The target is a bacteriocin from Streptococcus, possibly just one domain of it.

Target sequence: MIKSNLYKKVYKIVYIIDFSELEQEPLFNNKFQEIGEWFTNSGKRWICSSILSPDDFKSYILKNVKITDGAKIKFFKDYFPISTNSEIEF

Starting nanobody, numbered sequentially along the chain: QVKLEESGGGLVQAGGSLRLSCAASGSISGILYIGWFRQAPGKEREFVADINTGSGRAYYADSVKGRFTIYRDNYKNTVYLQMNSLKPEDTAVYYCNALDALRAAQYWGQGTQVTVSS

The two are predicted to dock like this:
């Protein structure tokens, strides 16, 4: 079994979670460490490098962040440095 | 392998302005965010502002919005923090910070003191 593994390992996706529309800062749960490497995990903007797909990442966060208004949470992806498209909302 | 050199700190009266500079050098191709944190005596280090090197989007802590502006010199790997309408509570050591998304690492400068007197 070889090599189509190249596609699996070409890139990680950098995810940015923007909580700026919320009144309060959400609390980071240490369980979130299981889905990626967190560069920023406090305040109203979190940044994580993850192998999860955009849909899986977003679903995980929305299920596990204790926020009553998930519609105010914005999600962005960045394929840095592989793609020149930056901070794409999804 | 990334070096961050800060400058521009000093003593200023309340209501005054200062401009901080952070020059980044070395293996900087992985830097996705570069910006500033600050730490006042007896307090935890806190986020001030940063800029995304791809999109150019600036992000600010609520306490500095409207007073501070972060921007980048595209010909030099230098990020500036223009600090206007300074208050005594802005007194702190200001640290340049760069987030390397490729290496999953952060880099810190040595800090520059900003003192705002009343």
């Amino acid at each position: 079994m070889i090599k189509s593994n190249l596609y699996k390992k070409v890139y990680k996706i950098v995810y940015i979670i923007d909580f700026s529309e919320l009144e309060q800062e959400p609390l980071f749960n240490n369980k979130f460490q299981e889905i990626g490497e967190w560069f920023t995990n406090s305040g109203k903007r979190w940044i994580c490098s993850s192998i999860l797909s955009p849909d899986d990442f977003k679903s995980y966060i929305l299920k596990n962040v204790k926020i009553t208004d998930g519609a105010k949470i914005k999600f962005f992806k960045d394929y840095f440095p592989i793609s020149t498209n930056s901070e794409i909302e999804f | 392998q990334v070096k961050l050199e800060e400058s521009g700190g000093g003593l200023v009266q309340a209501g005054g302005s200062l401009r901080l500079s952070c020059a980044a050098s070395g293996s900087i191709s992985g830097i996705l965010y570069i910006g500033w944190f600050r730490q006042a005596p007896g307090k935890e280090r806190e986020f001030v502002a940063d800029i995304n090197t791809g999109s150019g989007r600036a992000y600010y802590a609520d306490s500095v919005k409207g007073r501070f502006t972060i921007y980048r010199d595209n010909y030099k790997n230098t990020v500036y923090l223009q600090m206007n309408s300074l208050k005594p509570e802005d007194t702190a050591v200001y640290y340049c910070n760069a987030l390397d998304a490729l290496r999953a690492a952060q880099y810190w400068g040595q800090g520059t003191q900003v003192t705002v007197s009343s």

Every structure and binding effect described here is a computational prediction, not a measurement.

What's the predicted binding verdict on D50L? The binder's D50, in CDR2, forms a salt bridge with the target's R45.

Result: Unfavorable, with much weaker binding predicted than for the starting design, which remains the incumbent. The candidate cannot be placed reliably on the target. Leucine carries no charge, so it probably leaves R45 without its partner.

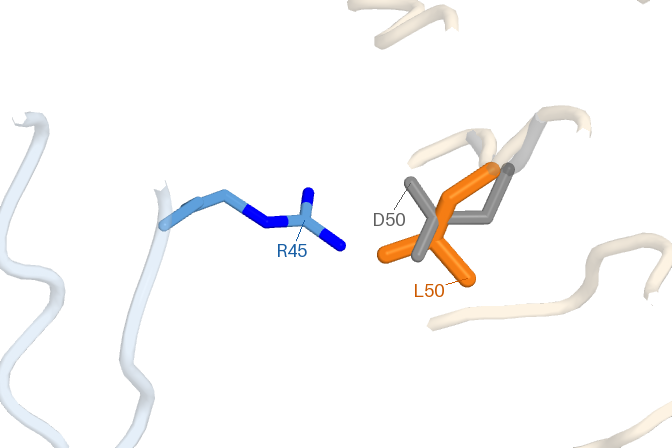
D50L overlaid on the earlier pose near target R45, with the old side chain gray, the new one orange and target residues blue. The close-ups each come from a single predicted structure, whose polar contacts are dashed; a bond that most other predictions lack is treated as absent in the text.

Could L32Q/Y59H cost the binder some of its grip? In CDR1, L32 rests against target V14, D78 and F80. In CDR2, Y59 lies along target R45 and hydrogen-bonds to the K44 backbone.

Result: Yes, the modelled grip loosens, and the incumbent stays. The binding geometry becomes uncertain. Polar glutamine may suit V14 and F80 poorly, and histidine offers R45 a smaller ring, but either swap could be responsible.

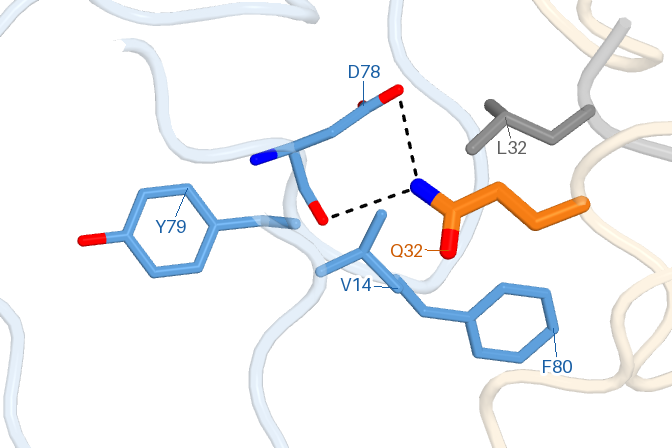
L32Q beside target V14, D78 and F80.

Is the binder predicted to bind better with Y33D? Its Y33, in CDR1, touches target I47 and hydrogen-bonds to E87.

Result: No, far worse, so the swap is dropped. No dependable pose emerges. Aspartate removes the ring that covers I47 and brings a negative charge toward E87, both likely penalties.

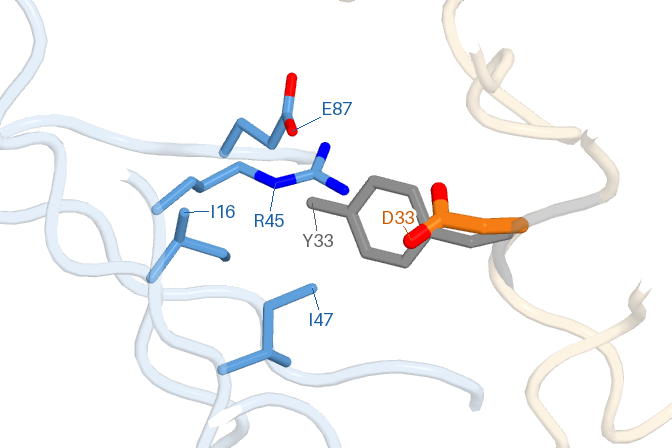
Y33D overlaid on the earlier pose, among target I16, R45, I47 and E87.

What's the computed verdict on S55Q/L99Q/L102I? The binder's S55, in CDR2, hydrogen-bonds to target E87, while L99 and L102 in CDR3 lean on target F39 and P81, respectively.

Result: Unfavorable, with much weaker binding expected, and the incumbent stands. The model finds no convincing fit. Losing a nonpolar contact with F39 or crowding the space by E87 could explain this, though the swaps cannot be separated.

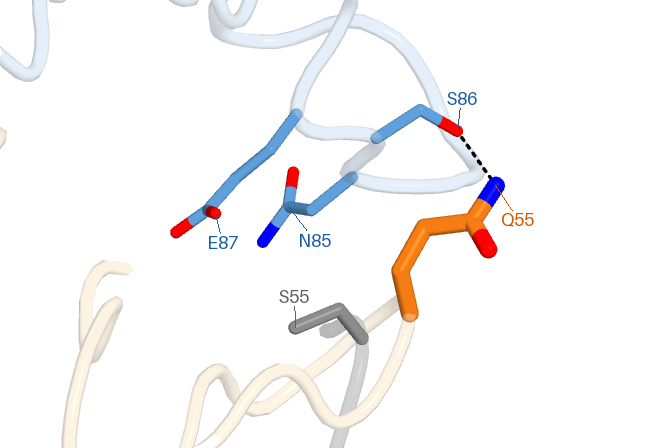
S55Q near target N85, S86 and E87.

Could Y33E/D50Y/N52G loosen the binder's hold? Y33 meets target I47 and E87, D50 pairs with target R45, and N52 in CDR2 nestles against E87 and hydrogen-bonds to it.

Result: Yes, the predicted hold loosens sharply, and none of these swaps is kept. The pose is unresolved. Together they remove a ring, a pairing charge and a hydrogen-bonding amide, plausibly too much for the interface to lose.

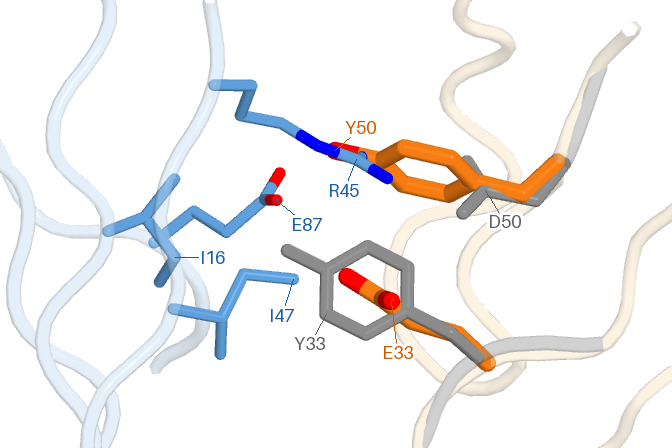
Y33E and D50Y overlaid on the earlier pose, with target I16, R45, I47 and E87.

Does the binder bind better in the model with L32T/S55K? L32 sits against target V14, D78 and F80, and S55 hydrogen-bonds to target E87.

Result: No, far worse, leaving the incumbent in place. There is no trustworthy pose to inspect. Lysine might seem a natural partner for E87, but it may be too long here, or threonine may cover too little of leucine's patch.

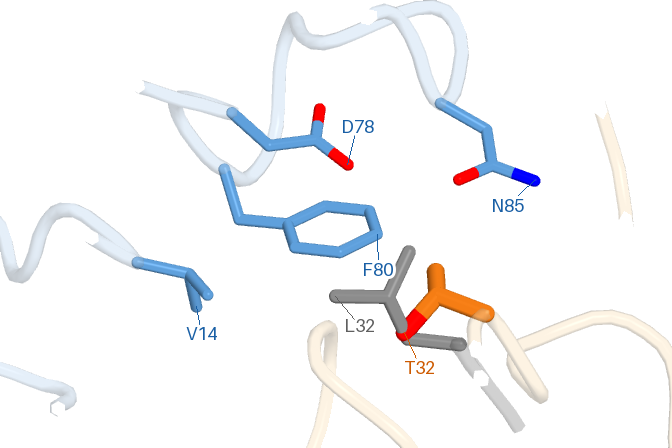
L32T next to target V14, D78 and F80.

What's the predicted verdict on Y33F/L99Y/A105E? Y33 contacts target I47 and hydrogen-bonds to E87, L99 touches target F39, and A105 in CDR3 has no lasting contact with the target.

Result: Favorable, with stronger binding predicted, and this candidate becomes the incumbent. F33 gives up the hydrogen bond but lies against target I16, F39 and I47. Y99 stays on F39, and E105 still makes no steady contact. Elsewhere, binder S55 settles against E87 and binder N97 against F39, while binder Q106 loses its hydrogen bond to the F39 backbone. Better aromatic coverage of this hydrophobic patch is the likely benefit, though no single swap can claim it.

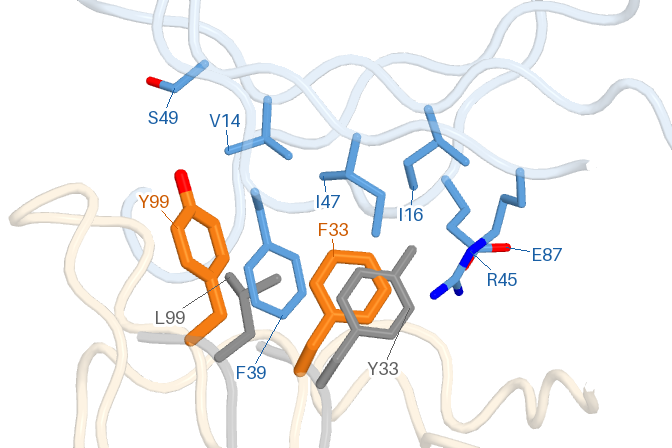
Y33F and L99Y with target residues including I16, F39, I47 and E87.

Could G30L/I31L/F33E cost the binder some grip? In CDR1, G30 has no regular target contact, I31 only grazes target F80, and F33 covers target I16, F39 and I47.

Result: Yes, the computed grip is far looser, and the incumbent holds. The candidate lacks a reliable pose. Burying a charge in a hydrophobic patch is the chief suspect, echoing Y33D, although the leucines may also distort the loop.

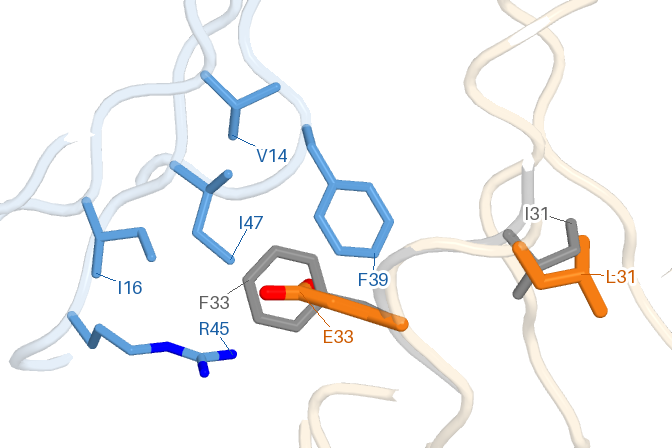
F33E and I31L overlaid on the earlier pose, near target V14, I16, F39 and I47.

Is binding expected to be better with Y59W/L102R? The binder's Y59 now simply lies along target R45, and L102 rests on target P81.

Result: Yes, better, and both swaps pass into the new incumbent. W59 reaches target D18 as well as R45, and binder R57 gains a salt bridge with D18. R102 only brushes P81. The contacts point to tryptophan, whose broad ring suits an arginine neighbour, but it is not tested alone.

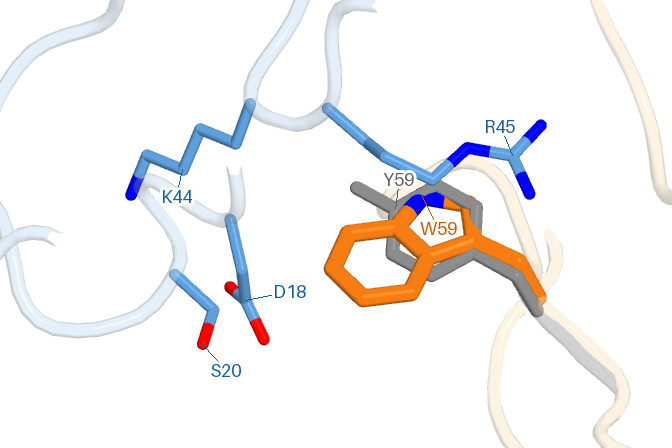
Y59W beside target D18, S20, K44 and R45.

What's the modelled verdict on L32V/A101E/A104D? L32 contacts target V14, D78 and F80. In CDR3, A101 lightly touches target V14 and F80, and A104 skims target E37 and S49.

Result: Unfavorable, with far weaker binding predicted, so the incumbent stays. No pose is well supported. Valine shortens the reach of position 32, glutamate lands by nonpolar residues, and aspartate may repel E37; any of these could contribute.

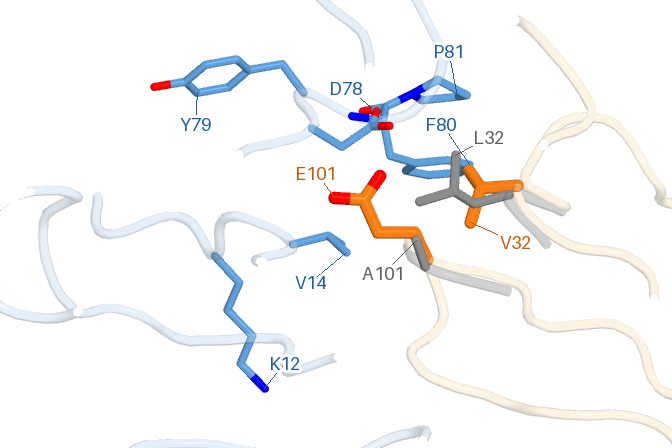
L32V and A101E overlaid on the earlier pose, near target V14, D78, F80 and P81.

Could F33L/W59Y weaken the binder's grip? F33 spans target I16, F39 and I47, while W59 lies against target D18 and R45.

Result: Yes, the predicted grip weakens greatly, and the candidate is set aside. L33 keeps only F39. Y59 touches R45 and hydrogen-bonds to its backbone, but loses D18, and binder R57's salt bridge with D18 disappears. Both side chains shrink, suggesting that this surface rewards broad rings and that being hydrophobic is not enough at 33.

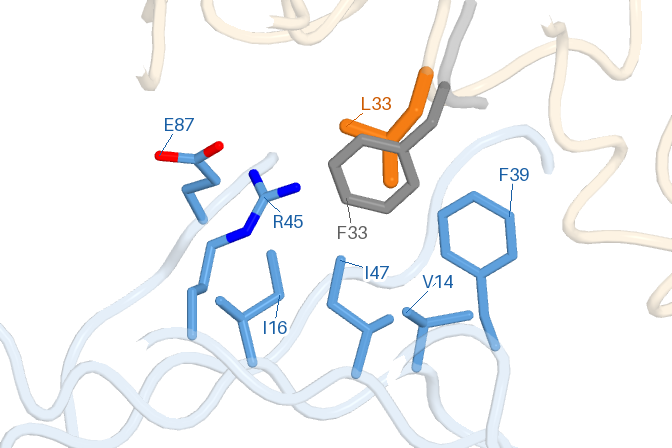
F33L with target I16, F39 and I47 among its neighbours.

Does the binder bind better with A101S, by prediction? A101 makes only glancing contact with target V14 and F80.

Result: Yes, better, giving a new incumbent. S101 hydrogen-bonds to the target's F80 backbone, and binder R102 now sits firmly against P81. The credit belongs to this lone swap, whose hydroxyl probably anchors CDR3 while adding little bulk.

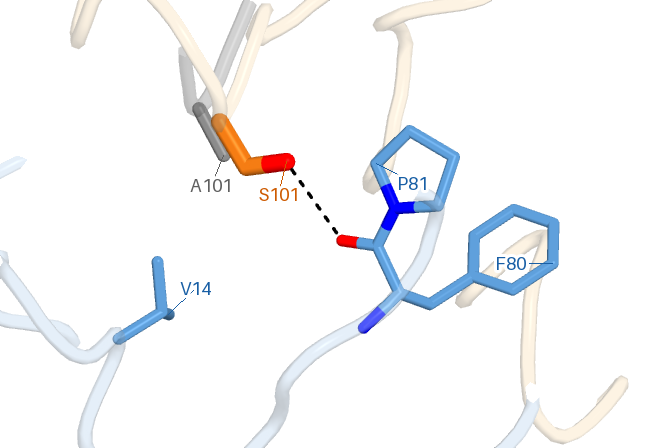
A101S near target V14, F80 and P81.

What's the computed verdict on G54R/S55Y? In CDR2, G54 just brushes target F80 and S86, while S55 lies against target E87 and makes a backbone hydrogen bond with S86.

Result: Unfavorable, with much weaker binding expected, and neither swap is retained. The binder's placement becomes doubtful. This turn runs close to the target and probably cannot accommodate so much added bulk.

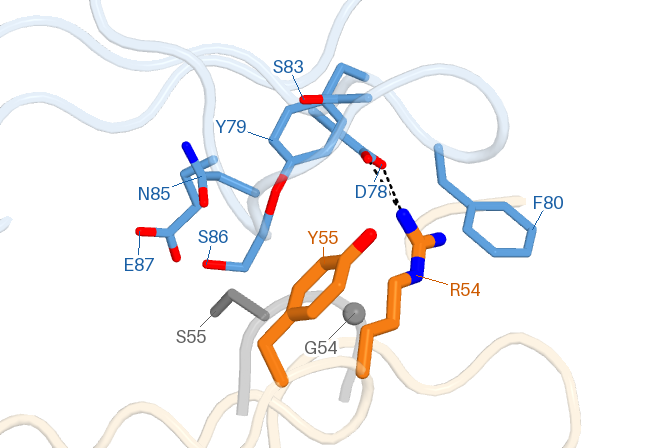
S55Y and G54R near target F80, S86 and E87.

Could S29G/S55Y/Y99W cost the binder part of its hold? S29 in CDR1 grazes target P81, S55 meets target S86 and E87, and Y99 leans on target F39.

Result: Yes, the modelled hold is much looser, and the incumbent stands. Again no clear pose appears. S55Y is shared with the previous candidate, which makes it a suspect, though tryptophan could also crowd F39 and glycine could slacken CDR1.

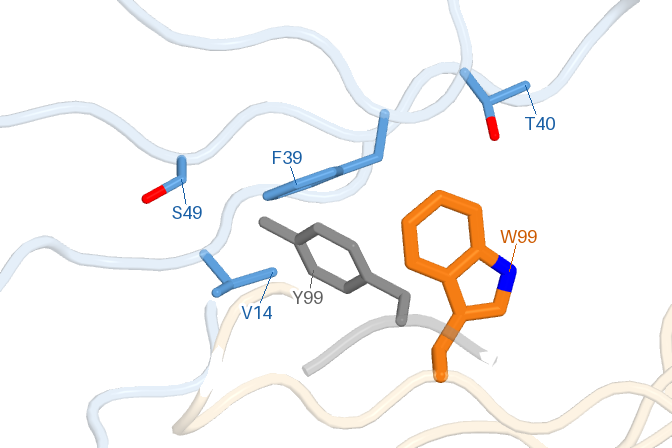
Y99W beside target V14, F39, T40 and S49.

Is the binder predicted to do better with T53M/Q106T? T53 in CDR2 has slight contact with target F80, and Q106 in CDR3 rests on target F39.

Result: No, far worse, so the incumbent is unchanged. M53 finds no stable contact, T106 still touches F39, and a salt bridge between the binder's framework residue D62 and target K44 is lost. That distant loss hints at a shifted binder, but the contacts do not fully explain the drop.

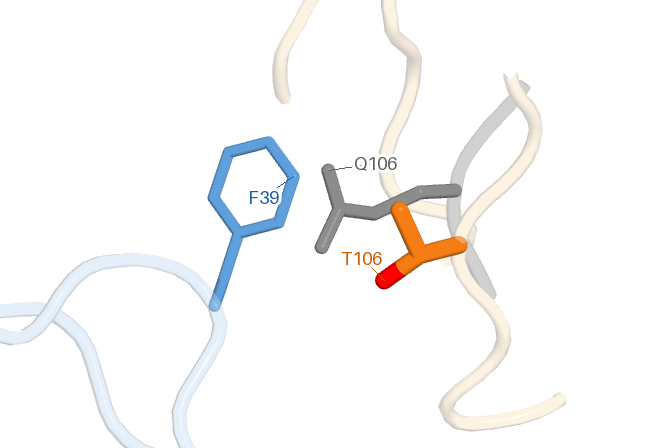
Q106T against target F39.

What's the predicted verdict on L32I? The binder's L32 fits against target V14, D78 and F80.

Result: Unfavorable, with far weaker binding predicted, and leucine stays. I32 touches the same residues, and binder A104 gains contact with target E37, but binder S55 loses its backbone hydrogen bond with target S86. These small changes hardly account for the loss. Isoleucine branches closer to the backbone and may nudge the loops out of position.

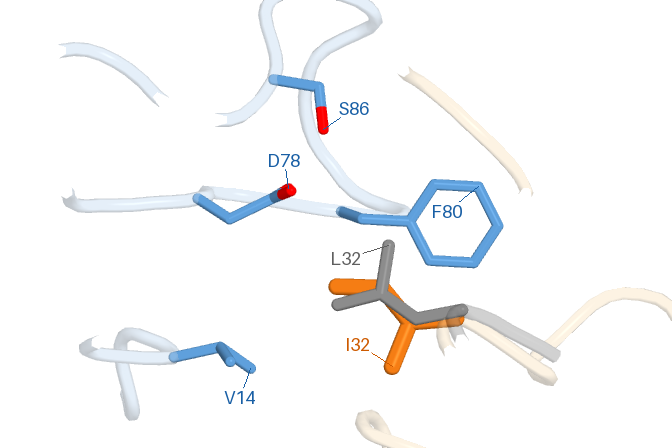
L32I with target V14, D78, F80 and S86.

Could G54L/R57L cost the binder some grip? G54 skims target F80 and S86, while R57 in CDR2 forms salt bridges with target D18 and E87.

Result: Yes, the computed grip loosens greatly, and the incumbent remains. No credible pose is found. Leucine at 57 cannot pair with either acid, and leucine at 54 may crowd the turn.

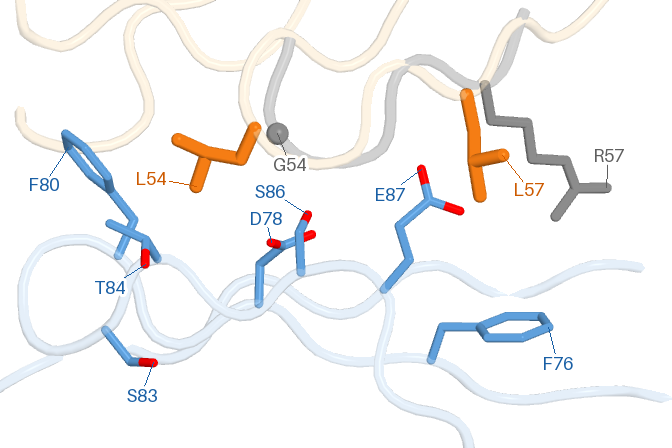
G54L and R57L near target F76, F80, S86 and E87.

The best design overall carries Y33F/Y59W/L99Y/A101S/L102R/A105E. It has a confidently modelled interface and is predicted to bind far better than the start.

Final sequence: QVKLEESGGGLVQAGGSLRLSCAASGSISGILFIGWFRQAPGKEREFVADINTGSGRAWYADSVKGRFTIYRDNYKNTVYLQMNSLKPEDTAVYYCNAYDSRRAEQYWGQGTQVTVSS

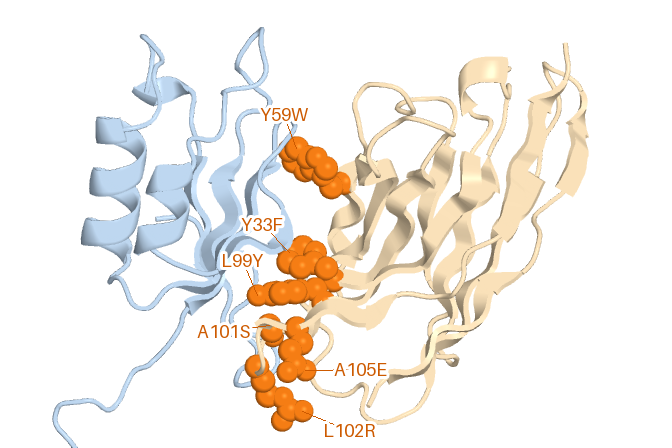
The final complex, with the target pale blue, the binder pale orange and side chains that differ from the start as orange spheres.

What does this target want from a binder? The predictions favor aromatic cover for its hydrophobic strand surface: phenylalanine at binder position 33 over target I16, F39 and I47, with Y99, N97 and Q106 gathered around F39. At 32 they favor leucine against target V14, D78 and F80, where even isoleucine fares poorly.

Around that core, they favor matched charges: binder D50 with target R45, R57 with D18 and E87, and D62 with K44. Binder W59 lies across target D18, S20 and R45. Compact polar residues suit the target's loops, with binder N52 hydrogen-bonding to D78, S86 and E87, S55 to S86, and S101 to the F80 backbone, beside R102 on P81.

The predictions argue against an acid at 33, removing the charge at 50, or reshaping the leucine at 32. Bulk at 54 or 55, leucine at 57 and smaller side chains at 33 and 59 also look unfavorable, though that evidence comes from combined swaps.